Side-chain changes in a nanobody designed against a universal stress protein

The target was a universal stress protein from Betaproteobacteria, possibly a single domain of it: MPCVRTIKGGRMFKSILIPTDGSKLSDQAVRQGLQLAKSLGAKVVALHVTAPFHVLAASAAALTETREQSEKGAAEFSKRIFDVIAGMAREAGVACTCHSHSGEHVWQEIIMAAEKFGCDAICMASHGRRGIGAVLIGSETVKVLTHSKIPVLVVR

The starting nanobody, numbered sequentially along its chain, was: QVQLQESGGGLVQAGGSLRLSCAASGGTFSRYTMGWFRQAPGKEREFVAASNSIGGSTYYADSVRGRFTISRDNAKNTVYLEMNSLKPEDTAVYYCAADTYWIYTDDPFDGADFWGQGTQVTVSS

In silico complex, binder last:
Amino acid sequence: MPCVRTIKGGRMFKSILIPTDGSKLSDQAVRQGLQLAKSLGAKVVALHVTAPFHVLAASAAALTETREQSEKGAAEFSKRIFDVIAGMAREAGVACTCHSHSGEHVWQEIIMAAEKFGCDAICMASHGRRGIGAVLIGSETVKVLTHSKIPVLVVR
Amino acid sequence: QVQLQESGGGLVQAGGSLRLSCAASGGTFSRYTMGWFRQAPGKEREFVAASNSIGGSTYYADSVRGRFTISRDNAKNTVYLEMNSLKPEDTAVYYCAADTYWIYTDDPFDGADFWGQGTQVTVSS
Repeated sequence: MPCVRTIKGGRMFKSILIPTDGSKLSDQAVRQGLQLAKSLGAKVVALHVTAPFHVLAASAAALTETREQSEKGAAEFSKRIFDVIAGMAREAGVACTCHSHSGEHVWQEIIMAAEKFGCDAICMASHGRRGIGAVLIGSETVKVLTHSKIPVLVVR
Repeated sequence: QVQLQESGGGLVQAGGSLRLSCAASGGTFSRYTMGWFRQAPGKEREFVAASNSIGGSTYYADSVRGRFTISRDNAKNTVYLEMNSLKPEDTAVYYCAADTYWIYTDDPFDGADFWGQGTQVTVSS
């Protein structure tokens, strides 16, 4: 198309937040988000939101588990997720940093992390680990869409 | 509100040692990633060392690896930087920093939610 006008100053997004919970859907969102970042010359910030200890203790009969043991387990889980993501980013040639944060409300954590790390877009799955596999959008994704001040790409 | 106060800075001869302390008040110290940064005159502030909140992993800038050791005492809400084999290039204001995010092993500690006032370290030749 010889008529395409050159857009001066060009890059749309510089830093993309990609939340993950280790699910197949979030892995697909990570893969697609990394490809988008590569195409745009953007960096990626991966975020894993973990449940706080008091939430985990209320839902599990972990009679011998301390706060310290529970938080260490969450960090080990985050590390396993991030080892995979860091590998994907290296293969794609995309600069990527990975962070986890404990919070009760995943959608709030996503929005706060985007602000903290100066992300100008969010790329996330339509559902998390508790998704039903339908075409419906999960409740955390709906809340991010509702409350985000920056563009959100939802990956199916 | 988290407040951070550094101490232990001073003048030391090259090859000498110092131990910096950073006392934290407010908040839940054990849940923070604690770190040290430094700023020499006319230069940008640079990362020195960090101690992750969970798992106790430690990370160091290449320029200090093997000479500096970060440690923390959660019972005293204090983080330490033991600096050995000091060089004139280590002269800077050293800042304590705290962040609520857990940092993946290979990532830089790029910023922090809370900062101390700084303590001067001067290494004479």

Every structure and binding outcome described here was computed, and nothing was measured.

The first design carried R31→Y/Y104→N and was strongly disfavored by the calculation. In the starting binder, R31 in CDR1 lay near the like-charged target R67. Y104 in CDR3 rested against target K79, F82, D83, A86 and C98, hydrogen-bonding to D83 and pairing backbones with C98. The variant had no reliable predicted pose. Losing the broad tyrosine ring was a plausible cause, although the two changes were not separated.

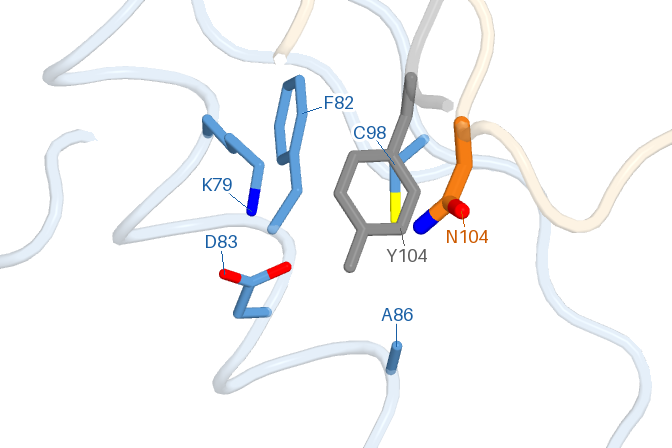
Y104→N beside target K79, F82, D83, A86 and C98, with the old side chain gray, the new one orange and target residues blue. These views use one predicted model apiece and draw its polar contacts as dashes; some don't hold up in repeat predictions, and the text doesn't count them.

For T100→L/Y104→L, the predicted effect was strongly negative. Binder T100, also in CDR3, had hydrogen-bonded to target H101. Leucine offered no hydroxyl at either position, and no dependable complex emerged.

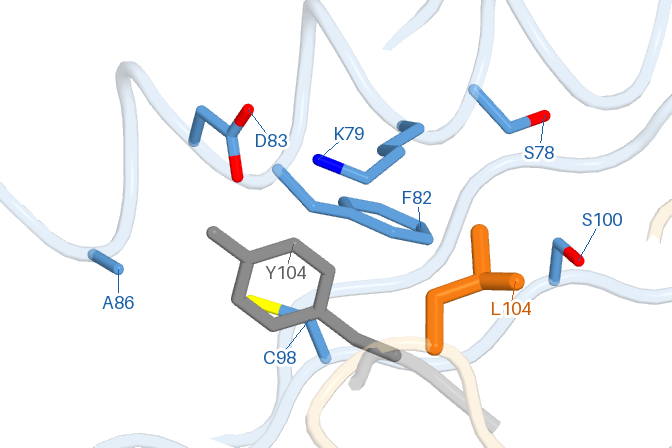
Y104→L with target K79, F82, D83 and C98 among its neighbors.

Y104→S alone was expected to give a much weaker binder, again without a trustworthy pose. Serine retained a hydroxyl and could in principle pair backbones with target C98, so the loss pointed to the ring, which spanned the gap between that strand and the helix bearing F82.

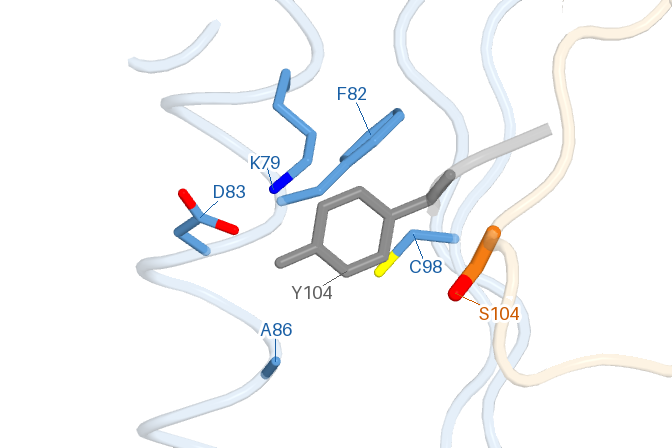
Y104→S near target K79, F82, D83, A86 and C98.

The calculation was essentially indifferent to T105→A/D107→M, and the starting design remained the current lead. Binder position 105 made no consistent contact as either residue, while methionine at 107 lay against target T97 as aspartate had. This stretch of CDR3 appeared tolerant.

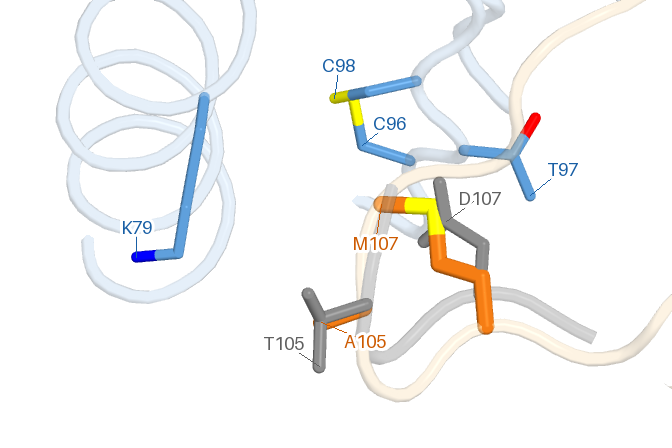
T105→A/D107→M with target K79, C96, T97 and C98.

T100→Y/Y104→L was heavily disfavored by the calculation. The hydrogen-bonding threonine beside target H101 and the tyrosine over target F82 were both replaced, and the binder could not be placed reliably. A new ring at 100 evidently did not compensate.

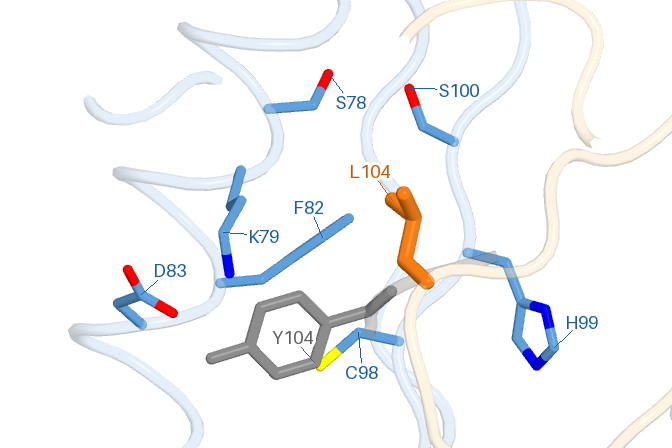
Y104→L among target S78, K79, F82, D83 and C98.

With N52→R/W102→Y, the predicted effect was negative. Binder N52 in CDR2 had no persistent contact, whereas W102 in CDR3 lay against target A75, K79, F82 and S100 and paired backbones with S100. The variant's pose was uncertain, leaving open whether the smaller ring or the long, charged arginine was responsible.

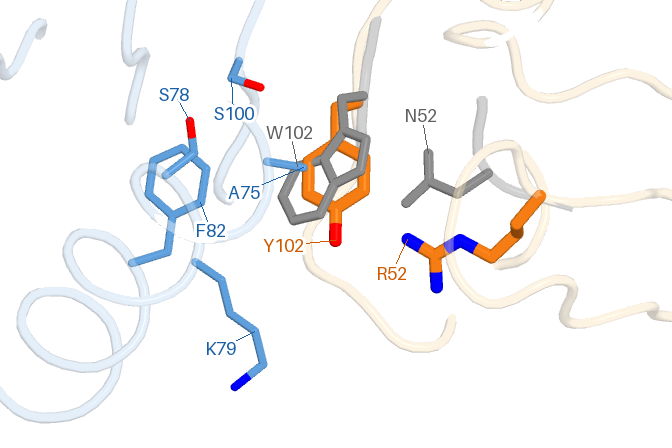
N52→R/W102→Y with target A75, S78, K79, F82 and S100.

A much weaker binder was expected from Y101→W/D113→N. Binder Y101 had nestled among target H101, A113, K116 and F117, and binder D113 had formed a salt bridge with K116. No credible pose remained. Tryptophan may have been too bulky, or the missing charge may have mattered.

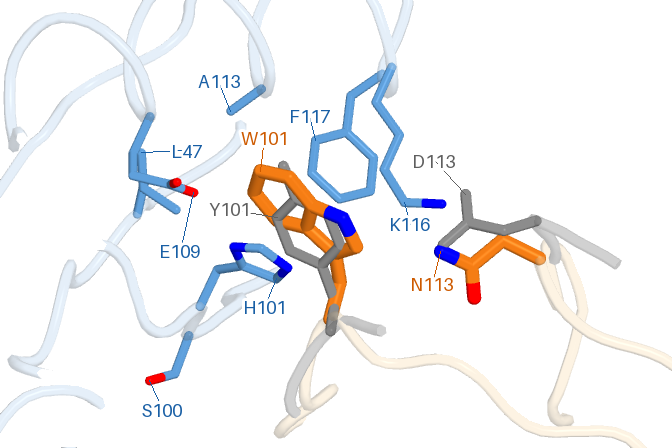
Y101→W/D113→N near target H101, A113, K116 and F117.

Y101→N/I103→Y also had a large negative predicted effect and gave no reliable complex. Binder I103 had only grazed target C98 and H99, so removing the well-surrounded ring at 101 seemed the likelier cause, although crowding at 103 was possible.

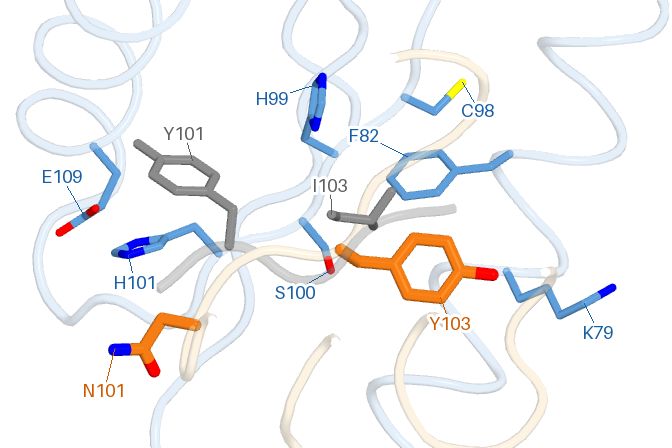
Y101→N/I103→Y with target C98, H99, S100 and H101.

R31→Q/G111→N was favored by the calculation and became the current lead. Glutamine removed the positive charge near target R67 without making a stable contact. In CDR3, G111 had scarcely reached target K116, but N111 hydrogen-bonded to it, both through its own backbone and to the backbone of K116. Asparagine's short amide suits such bonding, though either change could have produced the gain.

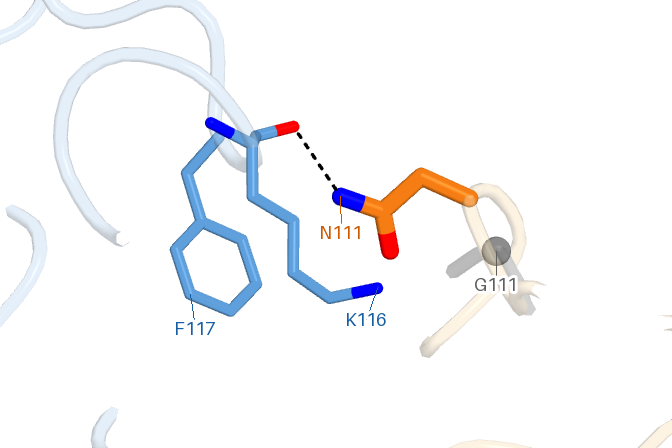
G111→N beside target K116 and F117.

Relative to that lead, Y101→T/N111→F was expected to be a far weaker binder. Threonine could not match the tyrosine's reach across target H101, A113, K116 and F117, and phenylalanine lacked the amide that had faced K116. The predicted pose was unreliable, so the two losses could not be weighed.

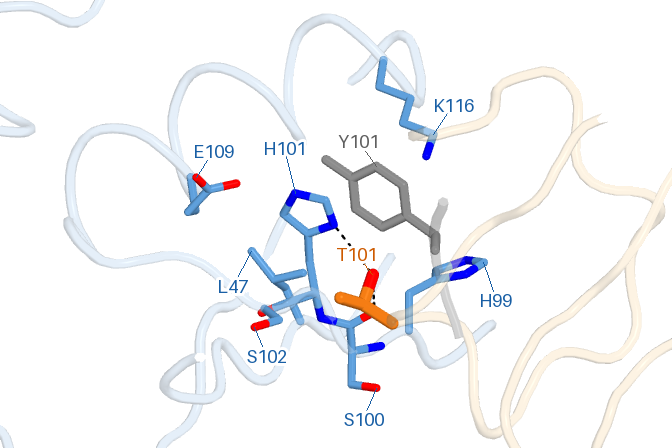
Y101→T near target L47, H101, E109 and K116.

The predicted effect of I54→S was positive, and this design became the current lead. In CDR2, I54 had leaned on target E71 and A75, while serine only brushed E68. Binder W102 lost its packing against target K79, F82 and S100, but Y104 gained contact with S78 and H99 and a hydrogen bond to S100. A small polar residue may have suited the acidic helix surface and let CDR3 settle differently.

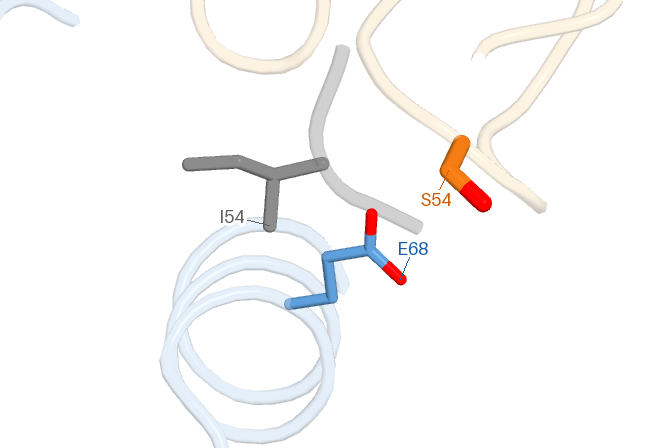
I54→S near target E68, with the old binder laid onto the new pose.

T100→I/P108→Y was disfavored by the calculation. Isoleucine traded the hydrogen bond to target H101 for nonpolar contact, and binder position 108 stayed clear of the target. Binder Y101 gained target L47, but F109 lost its packing against F117 and N111 against K116. The lost hydrogen bond may have contributed, as may the removal of a loop-stiffening proline.

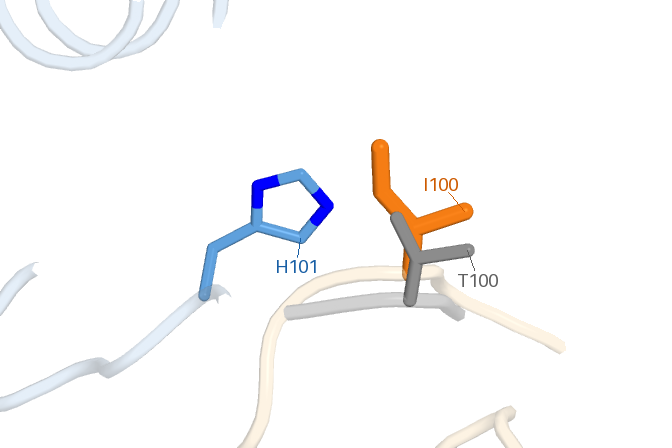
T100→I beside target H101.

For T100→Y/I103→F, the predicted effect was strongly negative. Binder Y100 hydrogen-bonded to target H101 and E109 and touched M112, while F103 only skimmed C98. However, the pose shifted, separating binder W102 from target A75 and binder Y104 from S78 and H99. The added bulk apparently bought new contacts at the expense of more valuable ones.

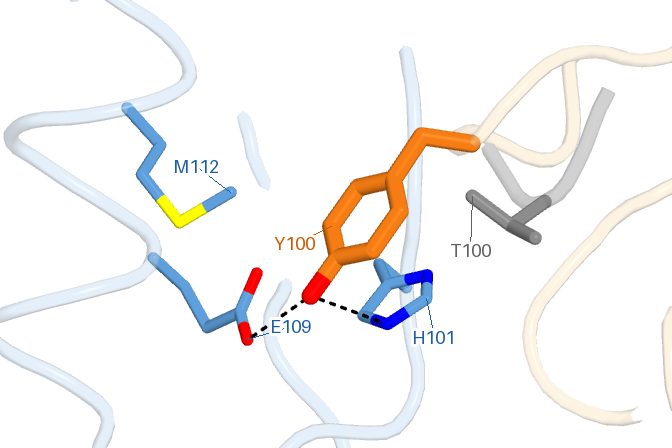
T100→Y with target H101, E109 and M112.

Y101→E/I103→E was expected to bind much more weakly and yielded no dependable pose. Glutamates replaced both the ring beside target A113 and F117 and the isoleucine at the edge of C98 and H99. Charges in these partly nonpolar surroundings were probably costly, even with target K116 nearby.

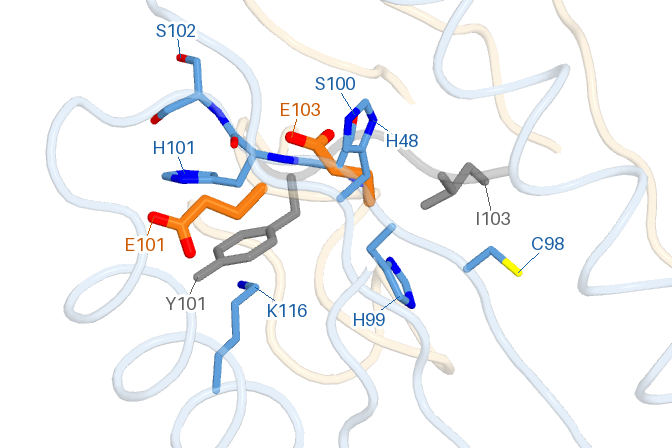
Y101→E/I103→E near target C98, H99, H101 and K116, with the variant laid onto the earlier design's pose.

The calculation strongly disfavored Y59→R/Y104→L. Binder Y59 in CDR2 had lightly touched target K79, where arginine could bring repulsion. Y104 by now contacted target S78, K79, F82, C98, H99 and S100. As in the earlier designs with leucine there, no convincing complex formed.

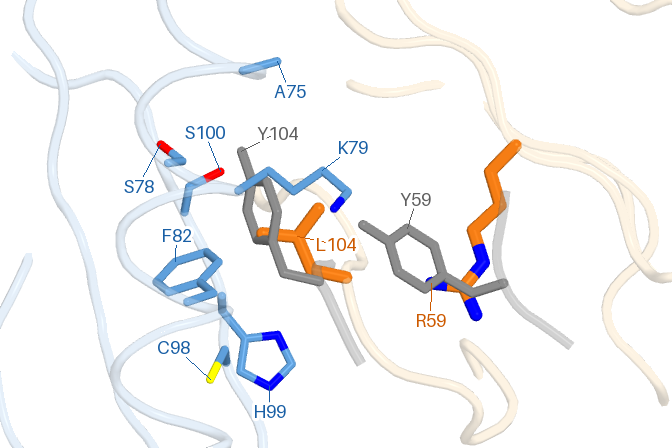
Y59→R/Y104→L with target S78, K79, F82, C98 and S100.

On its own, Y101→N had a large negative predicted effect. Replacing the ring that lay among target H101, A113, K116 and F117 was enough to leave the pose undefined. Together with the other substitutions there, this suggested that the site needed tyrosine's particular size and shape.

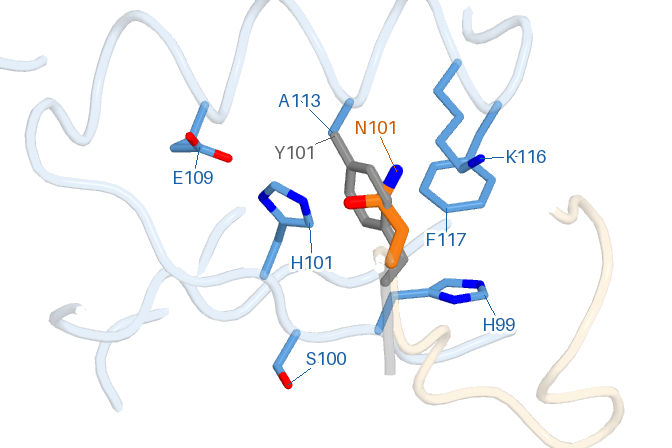
Y101→N near target H101, A113, K116 and F117, with the variant laid onto the earlier design's pose.

Y104→I/N111→Q was expected to be a far weaker binder, with no reliable pose. Isoleucine had neither a flat ring for target F82 nor a hydroxyl for S100. Glutamine lengthened the amide side chain that had fitted against target K116 and F117, but the change at 104 could plausibly explain the result alone.

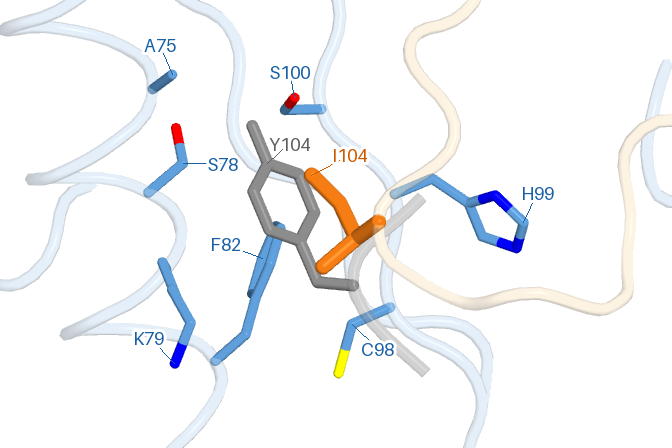
Y104→I among target S78, K79, F82, C98, H99 and S100.

Q31→R/W102→K was favored by the calculation and became the current lead. Binder Q31 had just touched target R67 and E71, and restoring arginine brought back the like charge near R67. K102 kept the tryptophan's contact with target A75 and its backbone pairing with S100, but lost the packing against E71. Binder Y101 gained target L47, while N111 no longer packed against K116. These contacts did not clearly explain the gain, although they suggested that position 102 did not need a ring in this pose.

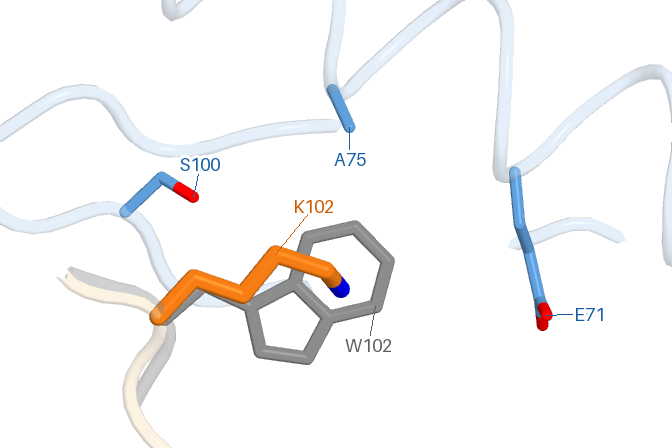
W102→K beside target E71, A75 and S100.

This design was the best overall. It differed from the start by I54→S/W102→K/G111→N, had a confidently predicted interface and was expected to be a much stronger binder.

Its sequence was: QVQLQESGGGLVQAGGSLRLSCAASGGTFSRYTMGWFRQAPGKEREFVAASNSSGGSTYYADSVRGRFTISRDNAKNTVYLEMNSLKPEDTAVYYCAADTYKIYTDDPFDNADFWGQGTQVTVSS

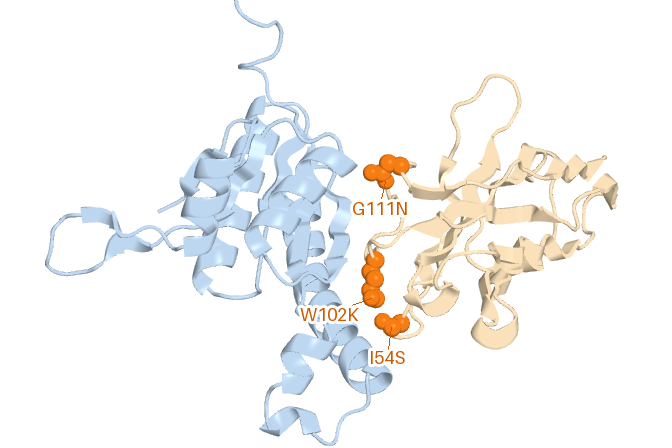
The final complex, with the target pale blue, the binder pale orange and side chains that differ from the start as orange spheres.

Overall, the predictions favored a CDR3 that paired backbones with target C98 and S100 through binder positions 104 and 102, anchored by two tyrosines. Y104 bridged that strand and the helix carrying target S78, K79 and F82, while Y101 sat among target L47, H101, A113, K116 and F117. Every design replacing either tyrosine was strongly disfavored, whether the substitute was polar, aliphatic, acidic or a larger ring.

Around these anchors, the favored design kept a small hydrogen-bond partner, T100, for target H101. It engaged target K116 with the acidic D99 and D113 and the amide of N111, and laid F109 over target K43, V45, T97 and F117. Position 54 did better with serine than isoleucine, and lysine served at 102 alongside R31, whose charge near target R67 was tolerated. Beyond loss of the tyrosines, the predictions argued against larger residues at 100, although these were tested only with other changes, and against added contacts that displaced the rest of the loop.